User: How does this antibody Fv sit on its target, the biotin carboxyl carrier protein of acetyl-CoA carboxylase from Rhodobacterales?

Target: MAAPAPAAGSATEDPASHPGAVTSPMVGTVYMQAEPGAPAFVSVGTQVSEGDTLLIIEAMKTMNHIPAPRGGTVKRILIEDGAAVEYGAPLMIIE

Starting design: VH: QVQLQQSGPRLVRPSQTLSLTCAISGDSVSSRWTAWSWIRQSPSRGLEWLGRTIYMGSWQDDYAVSVKSRITVNPDTSRNQFTLQLNSVTPEDTALYYCARGSKPEDDLSKLSFYWGQGTLVTVSS VL: QSALTQPASVSGSPGQSITISCTGTSSDVRKIGYVSWYQQHPDKAPKVLLYEATKRQSGVSSRFSGSKSGNTASLTISGLQAEDQADYHCSSYLDKSHLVFGGGTKLTVL

Expert: Every structure and outcome here is a computer prediction, not a measurement. Numbering is sequential along each chain.

Both chains meet the target's loop from Gln33 to Phe41. Heavy-chain Trp33 lies along its first half, while light-chain Tyr34, Tyr93 and Lys96 cover the second. Heavy-chain Arg52 forms a salt bridge with target Glu35. On the neighbouring strands, heavy-chain Arg32 pairs with target Glu58, and heavy-chain Met56 rests on target Met63. This design is our first baseline.

User: Do heavy-chain W33F, M56R and G57L make binding tighter or looser?

Expert: Far looser, by prediction. In the baseline, Trp33 covers target Tyr31 and Gln33 through Pro36, Met56 meets target Met63, and Gly57 grazes target Glu58 and Lys61. The variant has no reliable placement, so its contacts are unknown.

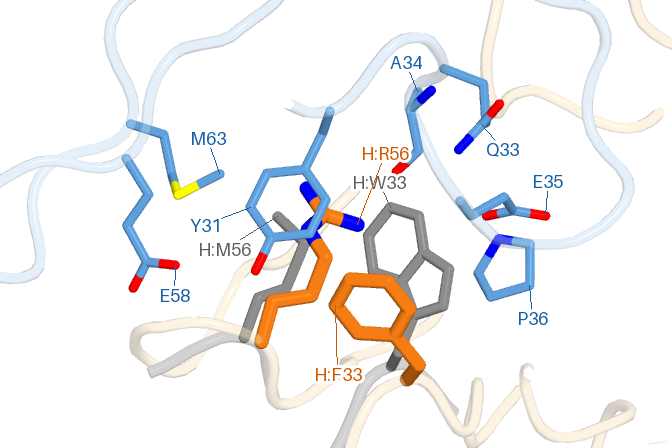
Heavy-chain W33F and M56R are overlaid on the baseline pose near target Tyr31 and Met63, with old side chains gray, new ones orange and target residues blue. Throughout, dashed lines are the polar contacts of just the one model drawn; the text counts only contacts that most of the models share.

User: Briefly: heavy-chain S58N with light-chain Y34D, and binding?

Expert: They are predicted to impair it. Ser58 only brushes target Lys61, whereas Tyr34 lies against target Ala38 and Pro39. Aspartate may suit that nonpolar patch poorly, though the new pose is uncertain.

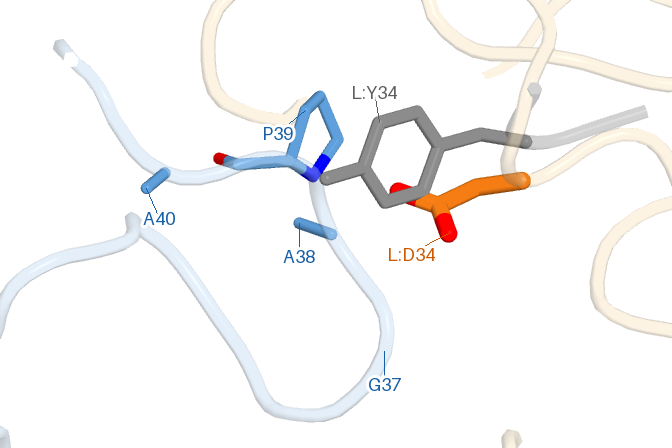
Light-chain Y34D is overlaid on the baseline pose beside target Ala38 and Pro39.

User: Heavy-chain W33M and A35K, plus light-chain S97D: good idea or bad?

Expert: Bad; predicted binding drops. The tryptophan ring goes, and two small residues bordering target Glu35 become charged. Without a dependable pose, the cause stays open.

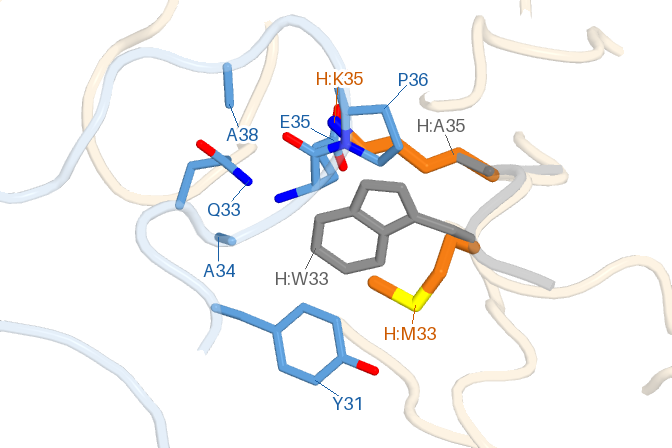
Heavy-chain W33M and A35K are overlaid on the baseline pose near target Glu35 and Pro36.

User: Predict the effect of light-chain Y34V and Y93R on complex formation.

Expert: It is predicted to be strongly disfavoured. Both tyrosines cover target Ala38 and Pro39, and Tyr93 also hydrogen-bonds to target Glu35. No clear pose emerges; losing both rings plausibly leaves the loop unsupported.

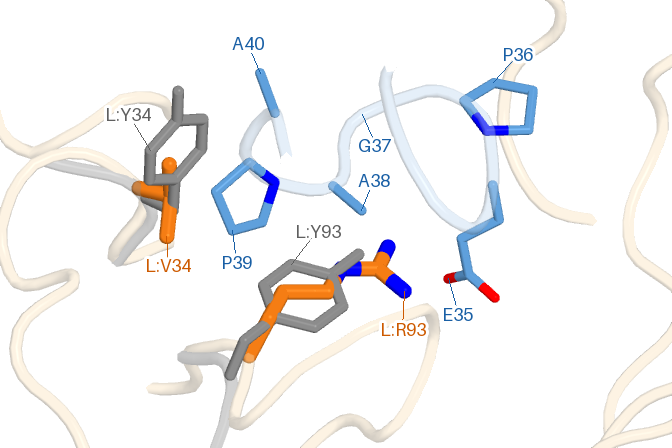
Light-chain Y34V and Y93R are overlaid on the baseline pose along target Glu35 to Ala40.

User: Would heavy-chain R52I loosen the grip?

Expert: Yes, the modelled grip loosens greatly. Isoleucine cannot reproduce the salt bridge from Arg52 to target Glu35. The new pose is unresolved, but this lone replacement suggests that the charge pair matters.

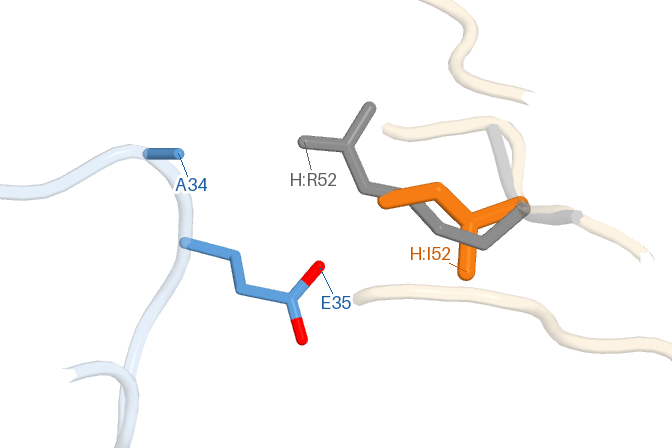
Heavy-chain R52I is overlaid on the baseline pose beside target Ala34 and Glu35.

User: Is binding tighter or looser with heavy-chain W33P and R52Y and light-chain Y34L?

Expert: Much looser, in the prediction. This step removes the same salt bridge along with two rings lining the target loop, and proline may distort CDR-H1. The variant cannot be placed reliably.

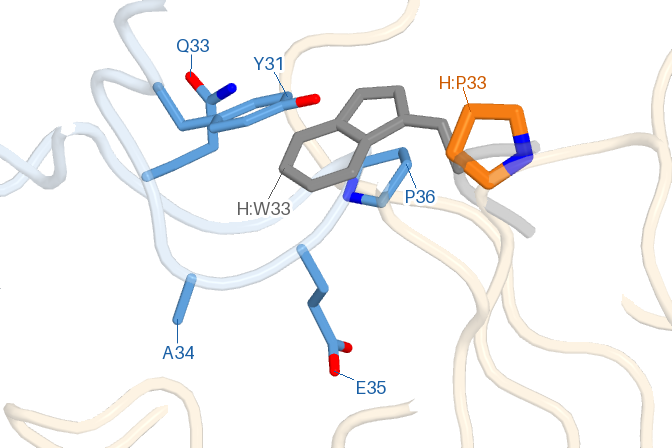
Heavy-chain W33P is overlaid on the baseline pose near target Tyr31 and Pro36.

User: In short, what do heavy-chain W33R, M56R and Q60E do?

Expert: They sharply impair predicted binding. Arginines replace the residues resting on the target's loop and Met63, while Gln60 has no stable contact to lose. With no trustworthy pose, this step cannot separate their effects.

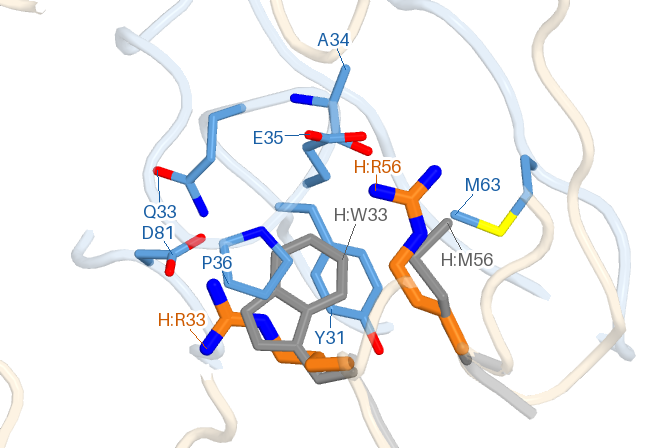
Heavy-chain W33R and M56R are overlaid on the baseline pose near target Tyr31, Met63 and Asp81.

User: Are heavy-chain G57N and Q60M a good idea?

Expert: Neither good nor bad; computed binding holds about steady. Asn57 grazes target Thr62 and Met63 instead of Glu58 and Lys61, and Met60 reaches target His65. The added contact brings no evident gain, so the starting design remains the baseline.

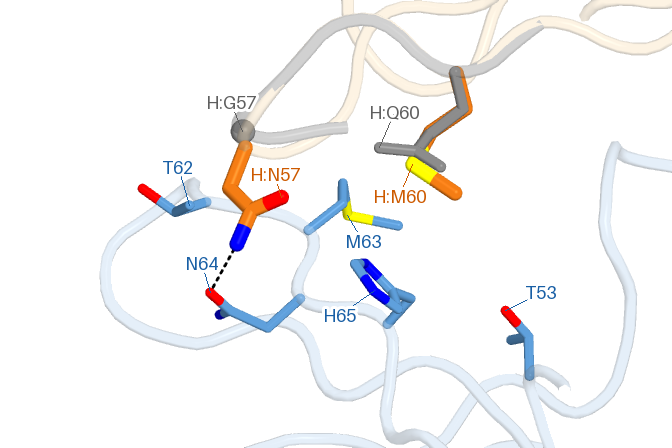
Heavy-chain G57N and Q60M appear near target Thr62, Met63 and His65, with the old binder laid onto the new pose.

User: How should heavy-chain M56L, G102V and S103A affect complex formation?

Expert: It is predicted to be strongly favoured, and this becomes the baseline. Leu56 keeps target Met63, adds a backbone hydrogen bond to it, and reaches target Tyr31 and Glu58, suggesting a snugger fit against the strands.

In CDR-H3, Val102 and Ala103 only skim target Pro36, which Ser103 packs against in the old design. However, heavy-chain Lys104 gains a salt bridge to target Asp81, and heavy-chain Leu112 meets target Gly37. The credit goes to the three replacements together.

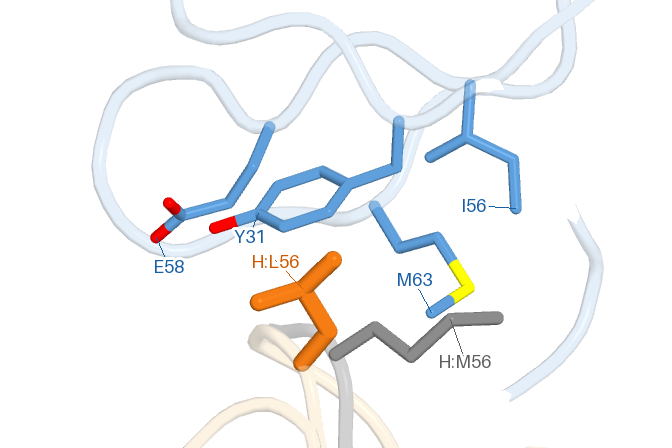
Heavy-chain M56L appears near target Tyr31, Glu58 and Met63, with the old binder laid onto the new pose.

User: Would heavy-chain I54M and G57A cost it grip?

Expert: No, its predicted grip tightens, and both join the baseline. Met54 rests on target Glu35 as isoleucine does, while Ala57 turns a glancing touch into packing on target Lys61, Thr62 and Met63. Its methyl group may fill a small gap. Target Glu35 also gains packing from heavy-chain Arg52, but loses its hydrogen bond to light-chain Tyr93 and sits near the like charge of heavy-chain Asp62.

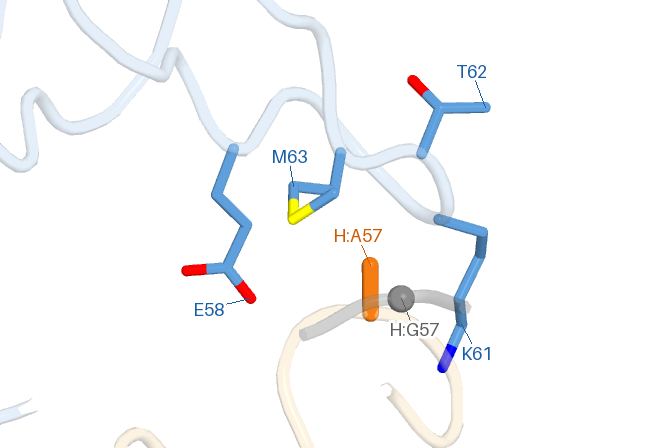
Heavy-chain G57A is shown beside target Lys61, Thr62 and Met63.

User: Does heavy-chain L56M bind more tightly or more loosely than that baseline?

Expert: More loosely, the prediction says. Methionine keeps target Tyr31 and Met63 but loses Glu58. New contacts from heavy-chain Ala57 to target Glu58 and light-chain Ser97 to target Glu35 do not compensate. Leucine stays, its branched, less flexible side chain probably fitting better.

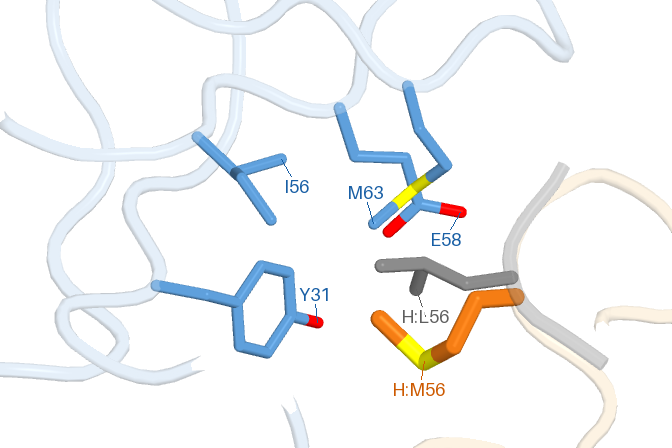
Heavy-chain L56M is shown among target Tyr31, Ile56, Glu58 and Met63.

User: Briefly: heavy-chain R32H with light-chain R30D and K96I?

Expert: They severely impair modelled binding, and the pose changes. His32 lies on target Pro67, with the salt bridge to target Glu58 gone. Ile96 loses target Phe41, and Asp30 lacks even the faint contacts of Arg30. Removing three positive charges may be costly against this acidic target.

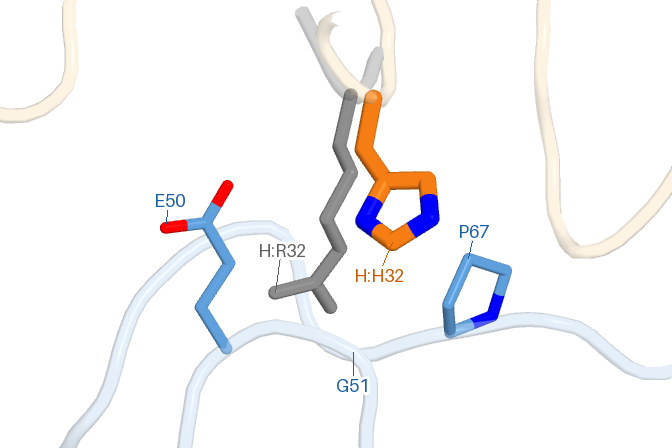
Heavy-chain R32H appears near target Glu50 and Pro67, with the old binder laid onto the new pose.

User: Heavy-chain W33R alone: good idea or bad?

Expert: Good; predicted affinity rises, and it enters the baseline. Arginine keeps only target Tyr31 from tryptophan's broad footprint, while heavy-chain Leu56 gains target Ile56. The contacts do not fully explain the improvement, though positive charge may suit the acidic surroundings. The earlier loss with W33R therefore probably reflects its companion replacements or the older baseline.

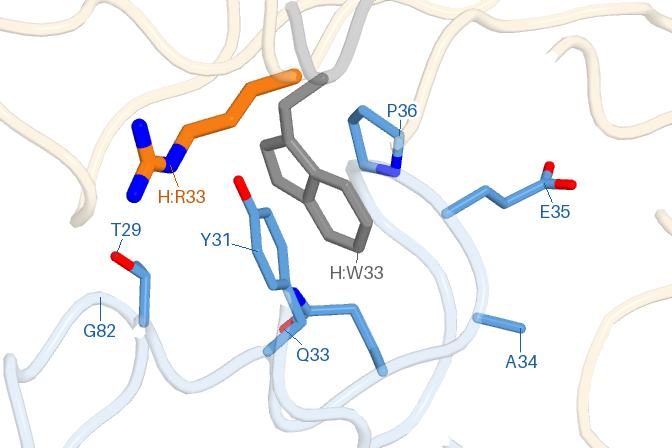
Heavy-chain W33R is shown beside target Tyr31 and Gln33 through Pro36.

User: Predict complex formation with heavy-chain R32P, M54I and A57L.

Expert: It is expected to be heavily disfavoured. Pro32 loses arginine's hydrogen bond to target Tyr31 and salt bridge to target Glu58. Ile54 still meets target Glu35, but Leu57 merely brushes target Thr62, perhaps being too bulky for alanine's place. Other heavy-chain contacts with target Gln33, Pro36 and Glu58 also disappear.

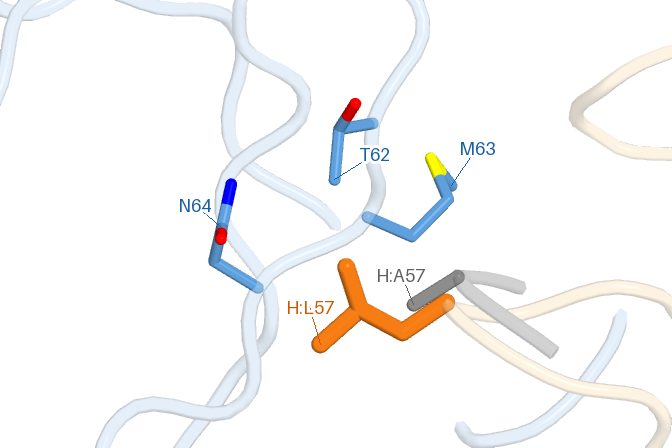
Heavy-chain A57L appears near target Thr62 and Met63, with the old binder laid onto the new pose.

User: Would the grip slacken with heavy-chain L56V and A57G?

Expert: Yes, considerably, as modelled. Val56 retains target Met63 but loses Tyr31, Ile56 and Glu58, and Gly57 only grazes target Lys61. The smaller residues seem unable to cover this surface, and a new salt bridge from heavy-chain Arg33 to target Asp81 does not make up the difference.

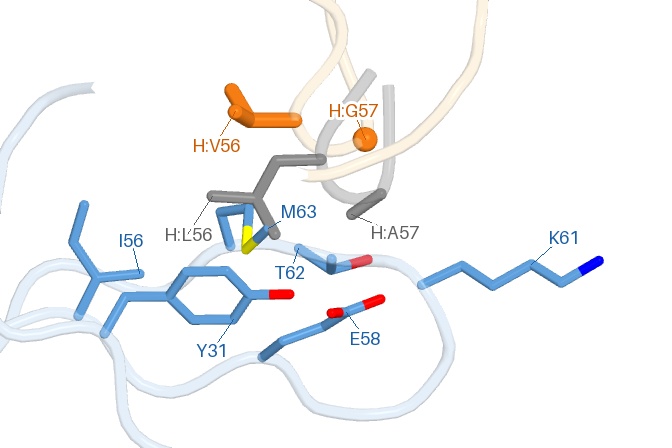
Heavy-chain L56V and A57G are shown near target Tyr31, Lys61 and Met63.

User: Tighter or looser with heavy-chain R52S and light-chain Y93F and D95N?

Expert: Far looser, by prediction. Serine cannot form the salt bridge to target Glu35, and phenylalanine lacks the hydroxyl for hydrogen bonding to the backbone of target Gly37. Asp95 has only a slight touch on target Pro39 to lose. The pose is uncertain, but the result agrees with heavy-chain R52I.

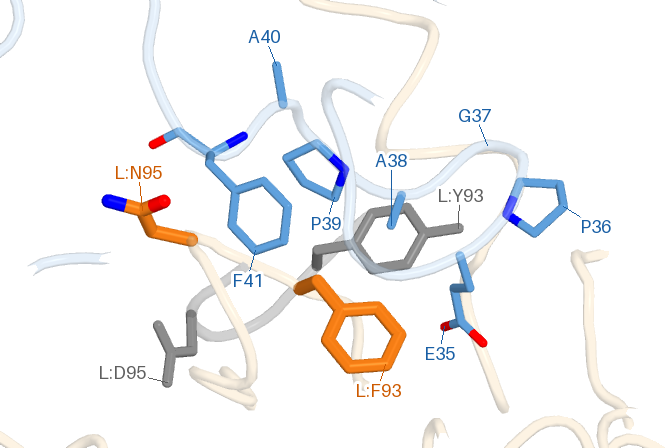
Light-chain Y93F and D95N are shown near target Gly37 and Pro39.

User: Quickly: light-chain Y93V and K96Y, and binding?

Expert: They are predicted to impair it greatly. In the baseline, Tyr93 and Lys96 pack against target Gly37 and Phe41 respectively and hydrogen-bond to their backbones. Valine is probably too short, and tyrosine may not mimic lysine, although no firm pose confirms either.

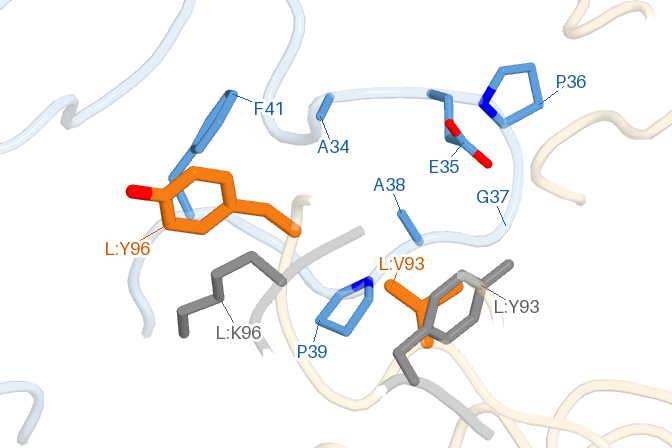
Light-chain Y93V and K96Y are overlaid on the baseline pose near target Gly37 and Phe41.

User: Heavy-chain R32N, R33V and R52H: good or bad?

Expert: Bad; computed binding falls steeply. The step removes arginines that engage target Glu58, Tyr31 and Glu35, and no convincing pose remains. Losing both glutamate pairings is a likely cause.

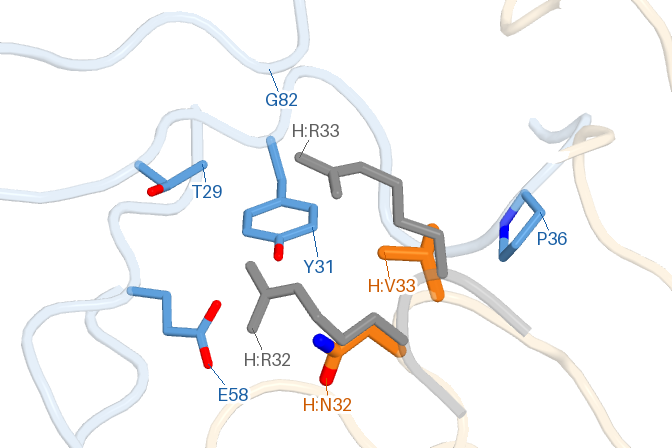
Heavy-chain R32N and R33V are overlaid on the baseline pose near target Tyr31 and Glu58.

User: Which design ranks highest, and what does this target want?

Expert: The best carries heavy-chain W33R, I54M, M56L, G57A, G102V and S103A. It has a confidently modelled interface and is predicted to bind far better than the start.

Its sequence: VH: QVQLQQSGPRLVRPSQTLSLTCAISGDSVSSRRTAWSWIRQSPSRGLEWLGRTMYLASWQDDYAVSVKSRITVNPDTSRNQFTLQLNSVTPEDTALYYCARVAKPEDDLSKLSFYWGQGTLVTVSS VL: QSALTQPASVSGSPGQSITISCTGTSSDVRKIGYVSWYQQHPDKAPKVLLYEATKRQSGVSSRFSGSKSGNTASLTISGLQAEDQADYHCSSYLDKSHLVFGGGTKLTVL

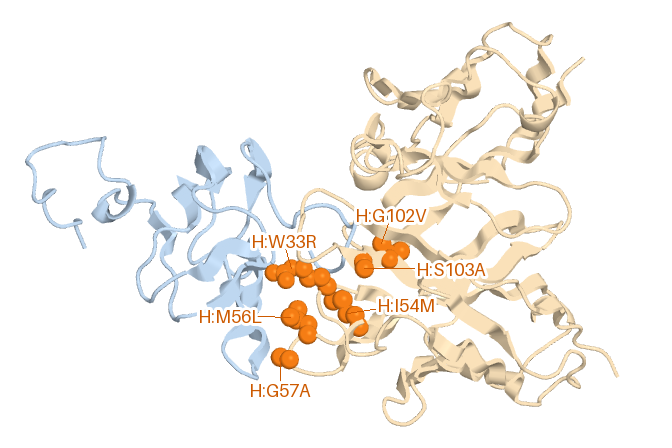
The whole final complex shows the target in pale blue and the binder in pale orange, with side chains that differ from the start as orange spheres.

The predictions favour positive charges facing the target's acids: heavy-chain Arg52 at target Glu35, heavy-chain Arg32 at target Glu58, and heavy-chain Lys104 at target Asp81. Of these, only Arg52 is tested alone. At heavy-chain position 33, beside target Tyr31, they prefer arginine to tryptophan despite its smaller footprint.

Against the strands around target Met63, they favour leucine at heavy-chain position 56 and a small alanine at 57. Ala57, like heavy-chain Met54, Val102 and Ala103, is supported only in combinations. Along the target loop from Gly37 to Phe41, they favour keeping light-chain Tyr34, Tyr93 and Lys96, which combine packing with hydrogen bonds to the target's backbone.

They weigh against removing the glutamate-pairing arginines, stripping the light-chain rings, or shrinking heavy-chain positions 56 and 57 together.